# Side-chain changes in a minibinder against an Aeromonas WYL domain-containing protein

The target, a WYL domain-containing protein from Aeromonas (possibly just one domain of it): MDVLAAICRAIHTKHPVAIRYHSMSSGKSERVIVPFTLIDTGLRWHVRDFDRKSSEFRDFVIMRIEALTLLDEDLKANERPDKDIQWTASLS

The starting design, an 86-residue minibinder: MSAIERLREKAEDVVASGGAEVKVETADGEELSLRREGNAVYLSLRREIIVVLKLDPEEPISEEDERRLEVMFDLLAELIKEERAQ

Folding the sequences together gives this model.
């Protein structure tokens, strides 16, 4: 609940979030993400976001997120969900 | 009755009926909406989708699906509560 709720707050307040992420393939990494939607697939929760580290829109698994900090920074135009072509197409 | 409780009461109908949209307004004047479209339920705040629940389109709503809806409403309750504390 704590990570899920914190991401939800970041979505609502439109803040980037610094996280530590545990990838199954590449191990631990630190990155800043700009989250915009939480998704429950029925198997697990994940978040759709703009990942500043890769400069791509990505999904991350919530249970693999650690060390979450909201950042007092403005969002950039290219980080908004209407720029996420895959996400926008999935809504139709 | 709170906006979340009003939305929760209508949630089963929205999820079961497919396509119906329910909108409620919080005490602060913010619009919450819940709709089902195909195999997903969408929760929006201020007309932005913030939560999506994926459902099995071939199955009726299960007890597990009801628990998943409750998690979504718990998230909303925490969000609204924190805003009032601000």
């Amino acid at each position: 609940m704590d990570v899920l709720a914190a991401i939800c707050r970041a979505i609502h307040t439109k803040h980037p979030v610094a996280i530590r992420y545990h990838s199954m393939s590449s191990g631990k990494s630190e990155r800043v993400i700009v989250p915009f939607t939480l998704i429950d697939t029925g198997l697990r929760w994940h978040v759709r976001d703009f990942d500043r580290k890769s400069s791509e829109f990505r999904d991350f698994v919530i249970m693999r997120i650690e060390a979450l900090t909201l950042l007092d920074e403005d969002l950039k135009a290219n980080e908004r969900p209407d720029k996420d072509i895959q996400w926008t197409a999935s809504l139709s | 009755m709170s906006a979340i409780e009003r939305l929760r009461e209508k949630a089963e109908d929205v999820v079961a009926s497919g396509g119906a949209e329910v909108k409620v307004e919080t005490a602060d004047g913010e619009e919450l909406s819940l709709r089902r479209e195909g195999n997903a339920v969408y929760l929006s705040l201020r007309r932005e989708i913030i939560v999506v629940l994926k459902l099995d389109p071939e199955e009726p709503i299960s007890e597990e699906d009801e628990r998943r809806l409750e998690v979504m409403f718990d998230l909303l309750a925490e969000l609204i509560k924190e805003e009032r504390a601000q």

The site combined a strand edge with a neighbouring helical surface. Binder strand 4 paired with the target strand through backbone hydrogen bonds to T37, L38 and D40. Binder helix 2 lay across target M1, L4, A5, R9 and H12, and side chains from both the strand and the helix met at target W45.

All structures and binding outcomes here were computed, and none was measured. Each step was made on the running best and compared with it.

## Step 1: I50R/V52A/E82Y

I50R/V52A/E82Y was predicted to bind worse than the starting design and was dropped. On binder strand 4, R50 still lay against target I11 but brought a positive charge close to target K14. A52 kept its backbone pairing and its contact with target I39. On helix 2, Y82 gave up the salt bridge to target R9 and rested against R9 and T13, while binder L53 lost touch with target D40 and W45. Charge repulsion was a plausible cost, though no change was isolated.

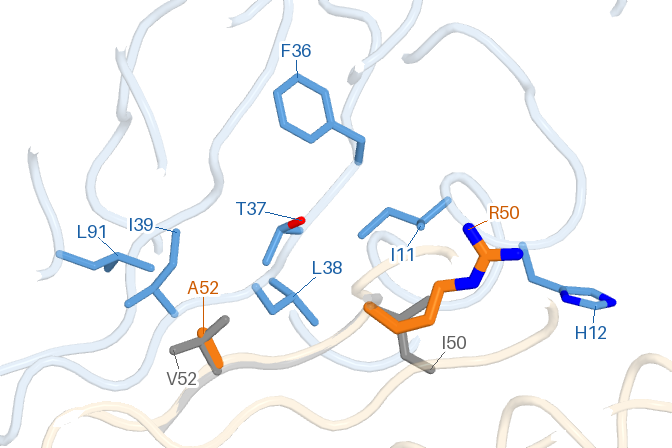
V52A and I50R near target I11, L38 and I39, with old side chains in gray, new ones in orange and target residues in blue. Here and below, any dashes link polar atoms that lie close in one sampled model; the text follows the consensus of the predictions, so the two can differ.

## Step 2: V52N

Predicted affinity fell with V52N, so the starting design remained the running best. The asparagine preserved the strand pairing, added hydrogen bonds to target T37 and the L38 backbone, and reached target W87. These additions may have been too costly: an amide must shed water to enter an interface, and asparagine generally suits a strand less well than valine.

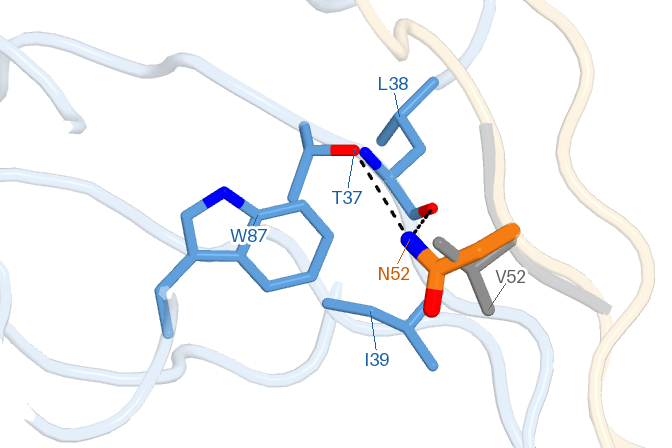
V52N beside target T37, L38, I39 and W87.

## Step 3: E30N/D74S/L75Q

E30N/D74S/L75Q gave a predicted loss and was discarded. Binder E30 and D74 had only grazed target H12 and M1, respectively, and their replacements made no lasting contact. On helix 2, Q75 stayed against target L4 and A5 and hydrogen bonded to the A5 backbone, but lost M1. Putting a polar group into this nonpolar patch was the likeliest problem, although the other changes could have contributed.

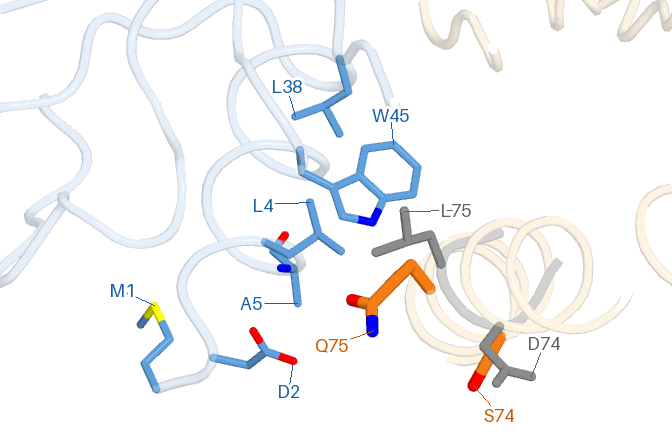
L75Q and D74S with target M1, L4, A5 and W45.

## Step 4: V52K

V52K was predicted to boost binding and became the running best. Like valine, the lysine paired with the backbone of target L38 and D40 and lay against I39. It also reached target W87, as did binder I49, while binder K54 lost its contact with I39.

Lysine's long aliphatic stem can cover an aromatic surface while its charged tip stays in water. Asparagine had also reached W87, so the benefit probably depended on the kind of side chain making that contact.

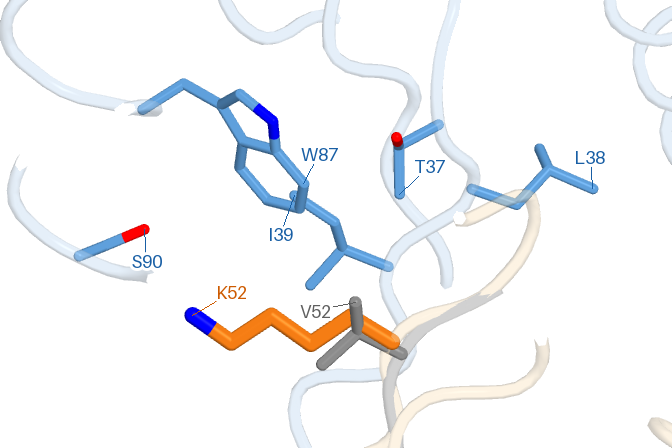
V52K alongside target I39, W87 and S90.

## Step 5: E37S/I49A/I50A

E37S/I49A/I50A was predicted to bind far worse and was not kept. The variant could not be placed reliably on the target, so only the earlier contacts offered clues. Binder I49 had covered target W87 and L91, I50 had sat against target I11, and E37 had merely brushed L91. Alanine retains the backbone groups needed for pairing, but offers less nonpolar surface and a lower strand preference than isoleucine. Trimming these neighbours together probably undermined strand 4.

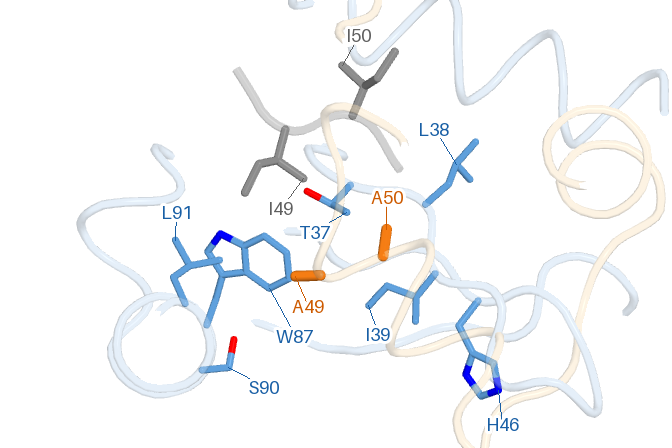
I50A and I49A laid onto the earlier design's pose, near target T37, L38, W87 and L91.

## Step 6: R46G

R46G left predicted binding about the same, and the running best kept its arginine. Glycine removed this binder loop residue's hydrogen bond to target H12, and binder E83 also stopped resting against that histidine. The bond seemed to be worth little, as is common where water can replace a polar partner.

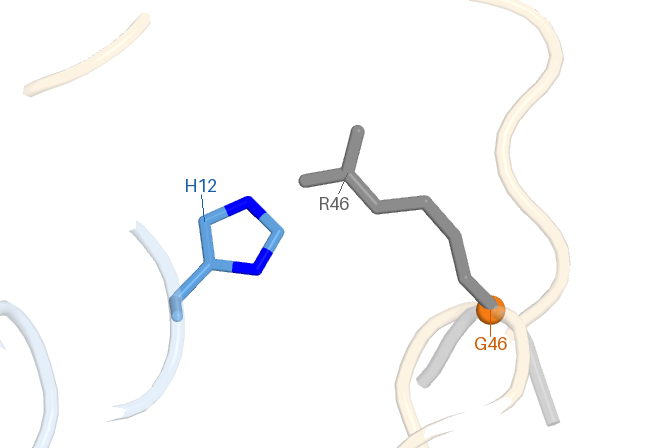
R46G next to target H12.

## Step 7: L75I/E83I

With L75I/E83I, predicted binding was weaker, and neither change was retained. Both sat on binder helix 2. Position 75 shifted from target M1, L4 and A5 to L4, C8 and W45, while I83 still touched target H12 but could not hydrogen bond to it. Isoleucine branches close to the backbone, so it may have fitted the patch differently or suited the helix less well.

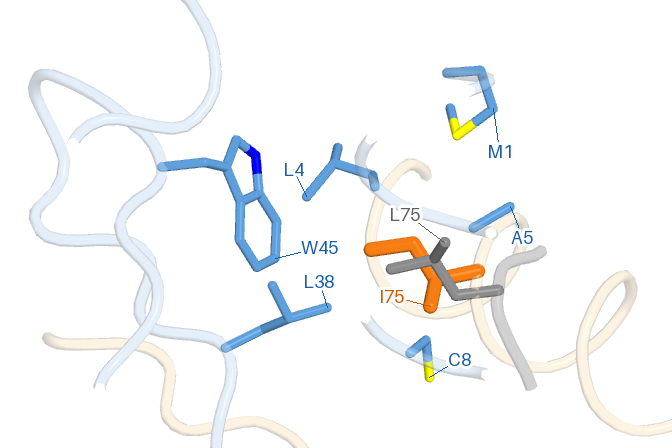
L75I among target M1, L4, A5, C8 and W45.

## Step 8: L45M/K54E

L45M/K54E brought a predicted gain, and both changes joined V52K in the running best. On binder strand 3, M45 lay against target H12 as leucine had. On strand 4, E54 kept the backbone bond to target D40 and the contact with T41, and recovered the contact with I39. Binder L79 also picked up target C8.

A closer fit along the strand may have helped, as might placing a negative charge near the binder's own K52. Methionine's flexibility could also have mattered, and the pair's effects were not separated.

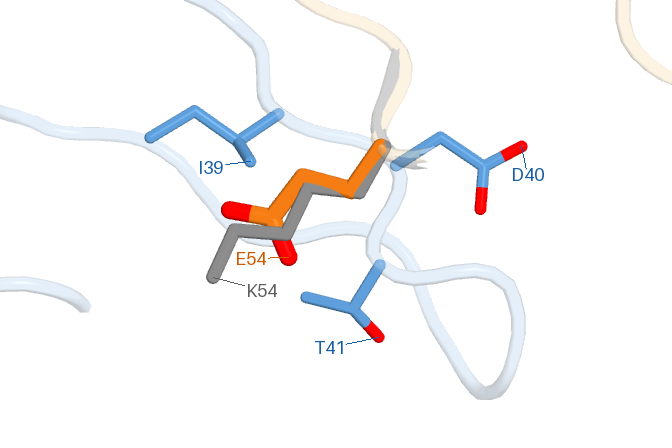
K54E beside target I39, D40 and T41.

## Step 9: E83V

Predicted affinity was essentially unchanged by E83V, which was not adopted. Valine lost the hydrogen bond to target H12 and hardly reached the ring, and binder L75 and L79 lost contact with target C8. As in step 6, a polar link to H12 appeared dispensable. This also cast more suspicion on L75I in step 7.

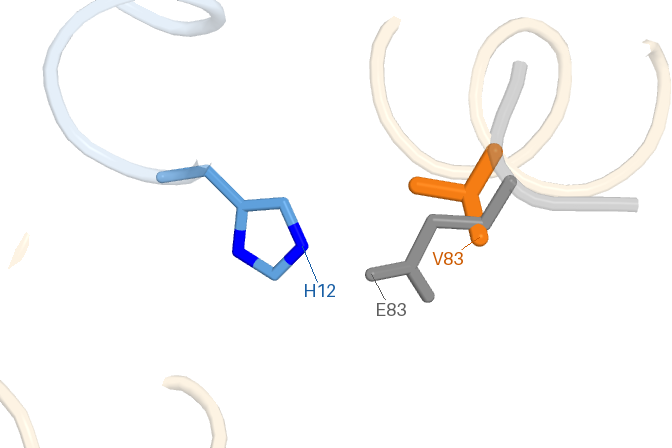
E83V near target H12.

## Step 10: E37Y/K52Y/E54T

Predicted affinity fell sharply with E37Y/K52Y/E54T, leaving the running best in place. Binder Y37 made no stable contact, and Y52 touched the same target residues as lysine, including I39 and W87. T54 kept its backbone bond to target D40 but no longer lay against I39 or T41. That lost packing may have contributed, along with an awkward fit for the rigid ring at 52, but the contacts did not fully explain so large a drop.

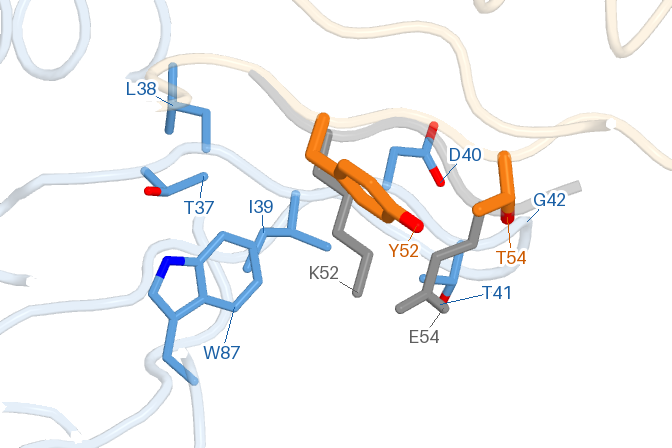
K52Y and E54T with target I39, D40, T41 and W87.

## Step 11: E54N/V71I

E54N/V71I was predicted to diminish binding and was set aside. Binder N54 held on to target D40 and T41 but lost I39, while I71 on helix 2 met target W45 as valine had. The result fitted the idea that position 54 benefited from a side chain long enough to reach I39. Crowding of W45 by the larger isoleucine was another possibility.

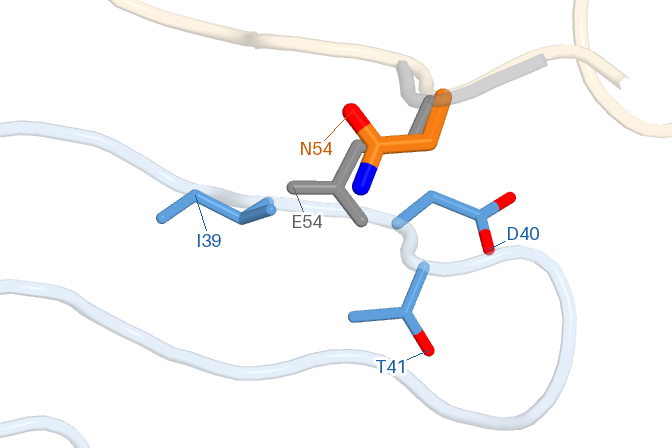
E54N alongside target I39, D40 and T41.

## Step 12: L32V

L32V made no appreciable difference to predicted binding and was not carried forward. This position on binder strand 2 had no persistent target contact with either side chain. The smaller nonpolar residue was apparently accommodated without disturbing the interface.

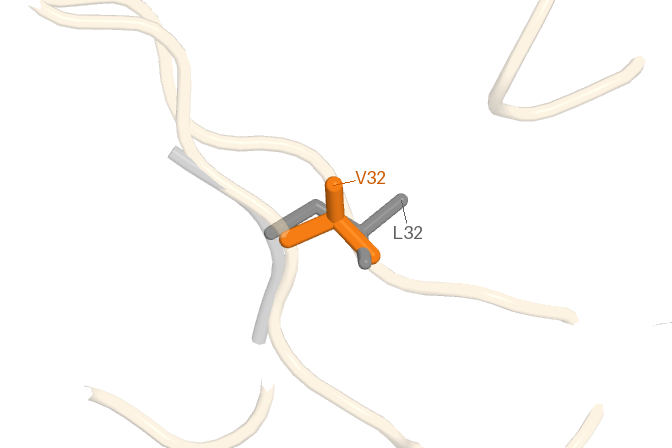
L32V, with no target residue close enough to be drawn.

## Step 13: E48Q/L53D/V71R

E48Q/L53D/V71R produced a large predicted loss and was rejected. No dependable bound arrangement emerged for it. In the running best, binder E48 had formed a salt bridge with target K14, L53 had lain against target D40 and W45, and V71 had also touched W45.

Each change had a possible cost. Glutamine removed the charge facing K14, aspartate would have put an acid near D40, and arginine would have brought a bulky charged group into the packing around W45. Their shares could not be told apart.

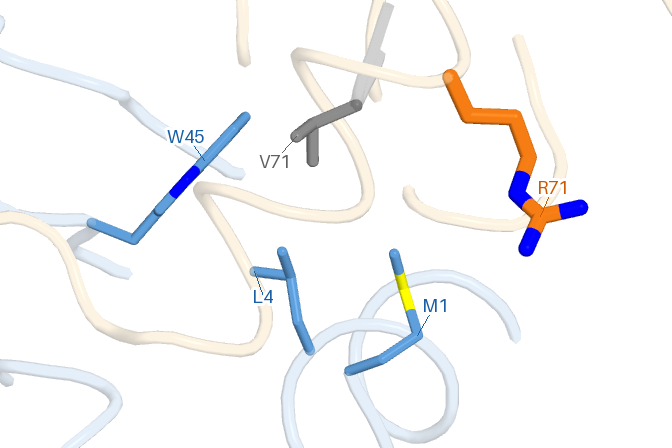
V71R laid onto the earlier design's pose, near target M1, L4 and W45.

## Step 14: Y42F/E64R

Y42F/E64R was predicted to bind about as well as the running best, which stayed as it was. On binder strand 3, F42 kept the contact with target L91, suggesting that the ring was enough there. On helix 2, R64 reached the backbone of target G42 with a hydrogen bond, where glutamate had made no regular contact. In this pairing the new bond brought no clear net benefit.

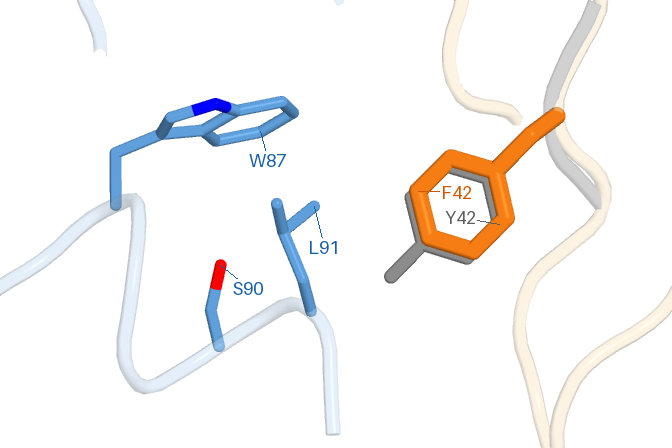
Y42F beside target W87, S90 and L91.

## Step 15: E83F

Predicted binding held level with E83F, and glutamate was retained. The ring lay against target H12 and T13, giving up the hydrogen bond to H12, while binder L75 lost target C8. With glutamate, valine and phenylalanine all faring similarly, binder position 83 looked like a tolerant edge of the interface.

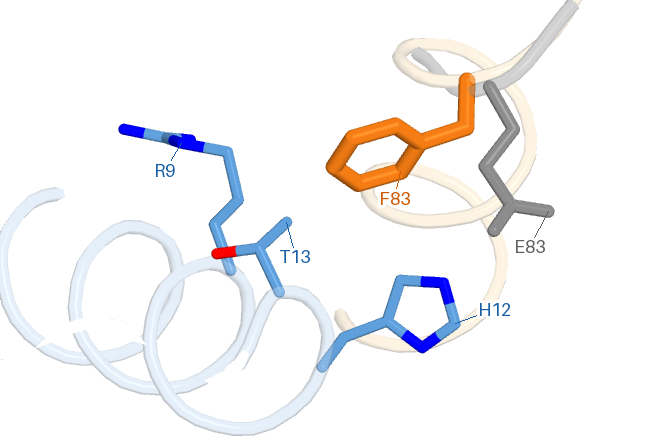
E83F with target R9, H12 and T13.

## Step 16: L75F

L75F made predicted binding much weaker and was dropped. The binder's leucine had fitted against target L4, A5 and C8, whereas phenylalanine touched L4 and W45. As a lone change, it showed that being hydrophobic was not sufficient here. The broad ring probably kept helix 2 from seating as well, and the earlier variants carrying glutamine or isoleucine were also consistent with a preference for leucine's shape.

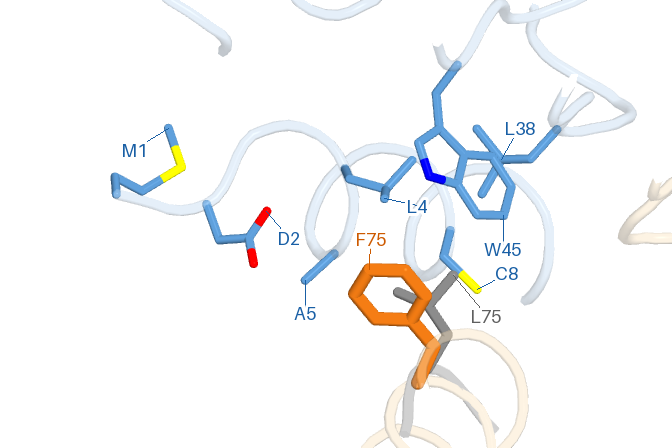
L75F among target L4, A5, C8 and W45.

## Step 17: L53I/L79F

The L53I/L79F variant was predicted to bind worse, so both leucines stayed. On binder strand 4, I53 kept target W45 but lost D40. On helix 2, F79 remained against target C8 and H12 and exchanged R9 for I11. Both changes preserved nonpolar character, which pointed to shape as the issue without showing which position was responsible.

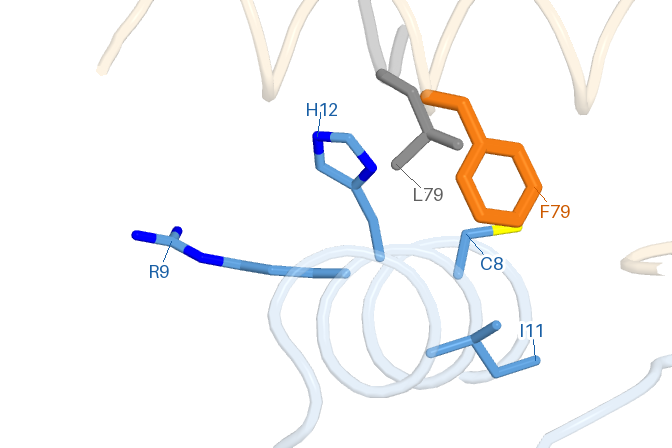
L79F near target C8, R9, I11 and H12.

## Step 18: E59R/E64R/E82Y

Predicted affinity rose with E59R/E64R/E82Y, and all three entered the running best. Binder R59 sat in a loop without lasting target contact, R64 hydrogen bonded to the backbone of target G42, and Y82 lay against target R9 without the former salt bridge. Binder L75 gained target W45, while it and L79 lost C8.

No single change could take the credit. E64R had appeared in a neutral pair in step 14, and E82Y in a predicted loss in step 1. Together the changes also made an acidic binder much less negative, which may have mattered beyond any direct contact.

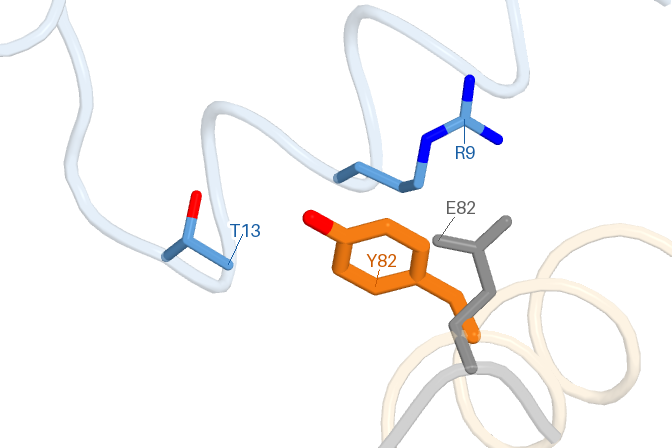
E82Y beside target R9 and T13.

## Step 19: R68L

R68L led to a predicted loss and was not kept. From binder helix 2, arginine had formed a salt bridge with target D40 and a hydrogen bond to its backbone. Leucine rested against D40 and W45 but could supply neither polar interaction, and binder L75 lost its contact with W45. The nonpolar contact apparently did not make up for taking away the aspartate's charged partner.

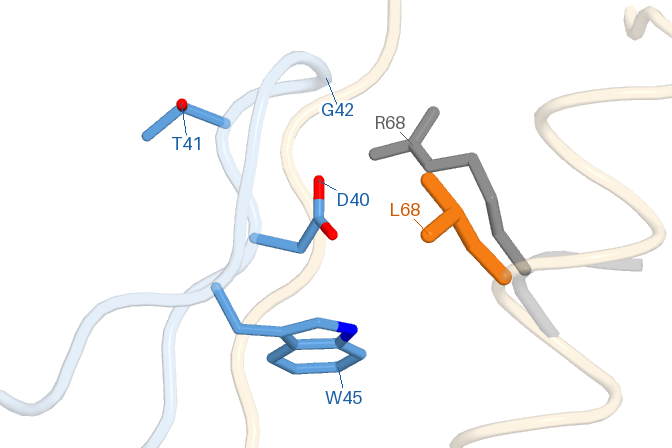
R68L with target D40, T41, G42 and W45.

## The final design and what the target favored

The overall best was the design from step 18, carrying L45M/V52K/K54E/E59R/E64R/E82Y. It was predicted to bind far better than the start, and its interface was modelled with confidence.

Its sequence: MSAIERLREKAEDVVASGGAEVKVETADGEELSLRREGNAVYLSMRREIIVKLELDPERPISERDERRLEVMFDLLAELIKYERAQ

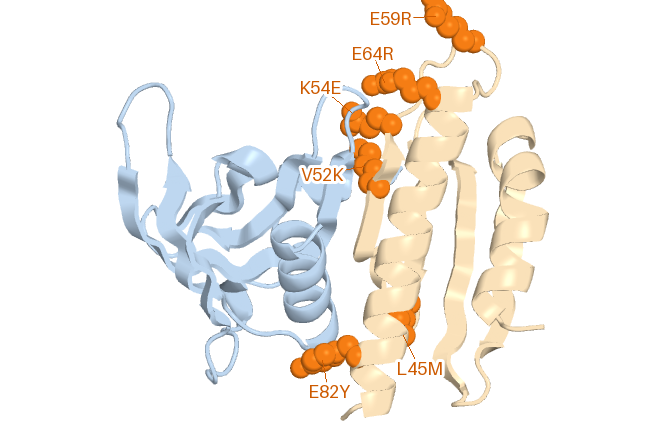
The whole final complex, with the target in pale blue, the binder in pale orange and side chains that differ from the start as orange spheres.

The predictions favored a binder strand paired with target L38 and D40 and supported by substantial side chains. Binder I49 and I50 supplied nonpolar bulk against target W87 and I11, and E48 faced target K14 with the opposite charge. Lysine at 52, lying across target I39 and W87, was the only change to give a predicted gain by itself. Glutamate at 54, reaching target I39 and T41, was supported only by combined changes.

On binder helix 2, they favored arginine at 68 to partner target D40 and leucine at 75 against the patch around target L4 and A5. Less direct evidence supported keeping binder V71 and L53 near target W45, and binder L79 against target R9 and H12. Binder M45, R59, R64 and Y82 were favored as members of groups, while positions 32, 46 and 83 tolerated the single changes tried.

The predictions argued most directly against phenylalanine at binder position 75, asparagine at 52 and leucine at 68. Combined changes also warned against trimming binder I49 and I50, placing a positive charge beside target K14, or putting charges into the packing around target W45. Extra hydrogen bonds did not reliably raise predicted affinity, and the favored designs kept the strand pairing, well-fitted nonpolar side chains and a positive partner for target D40.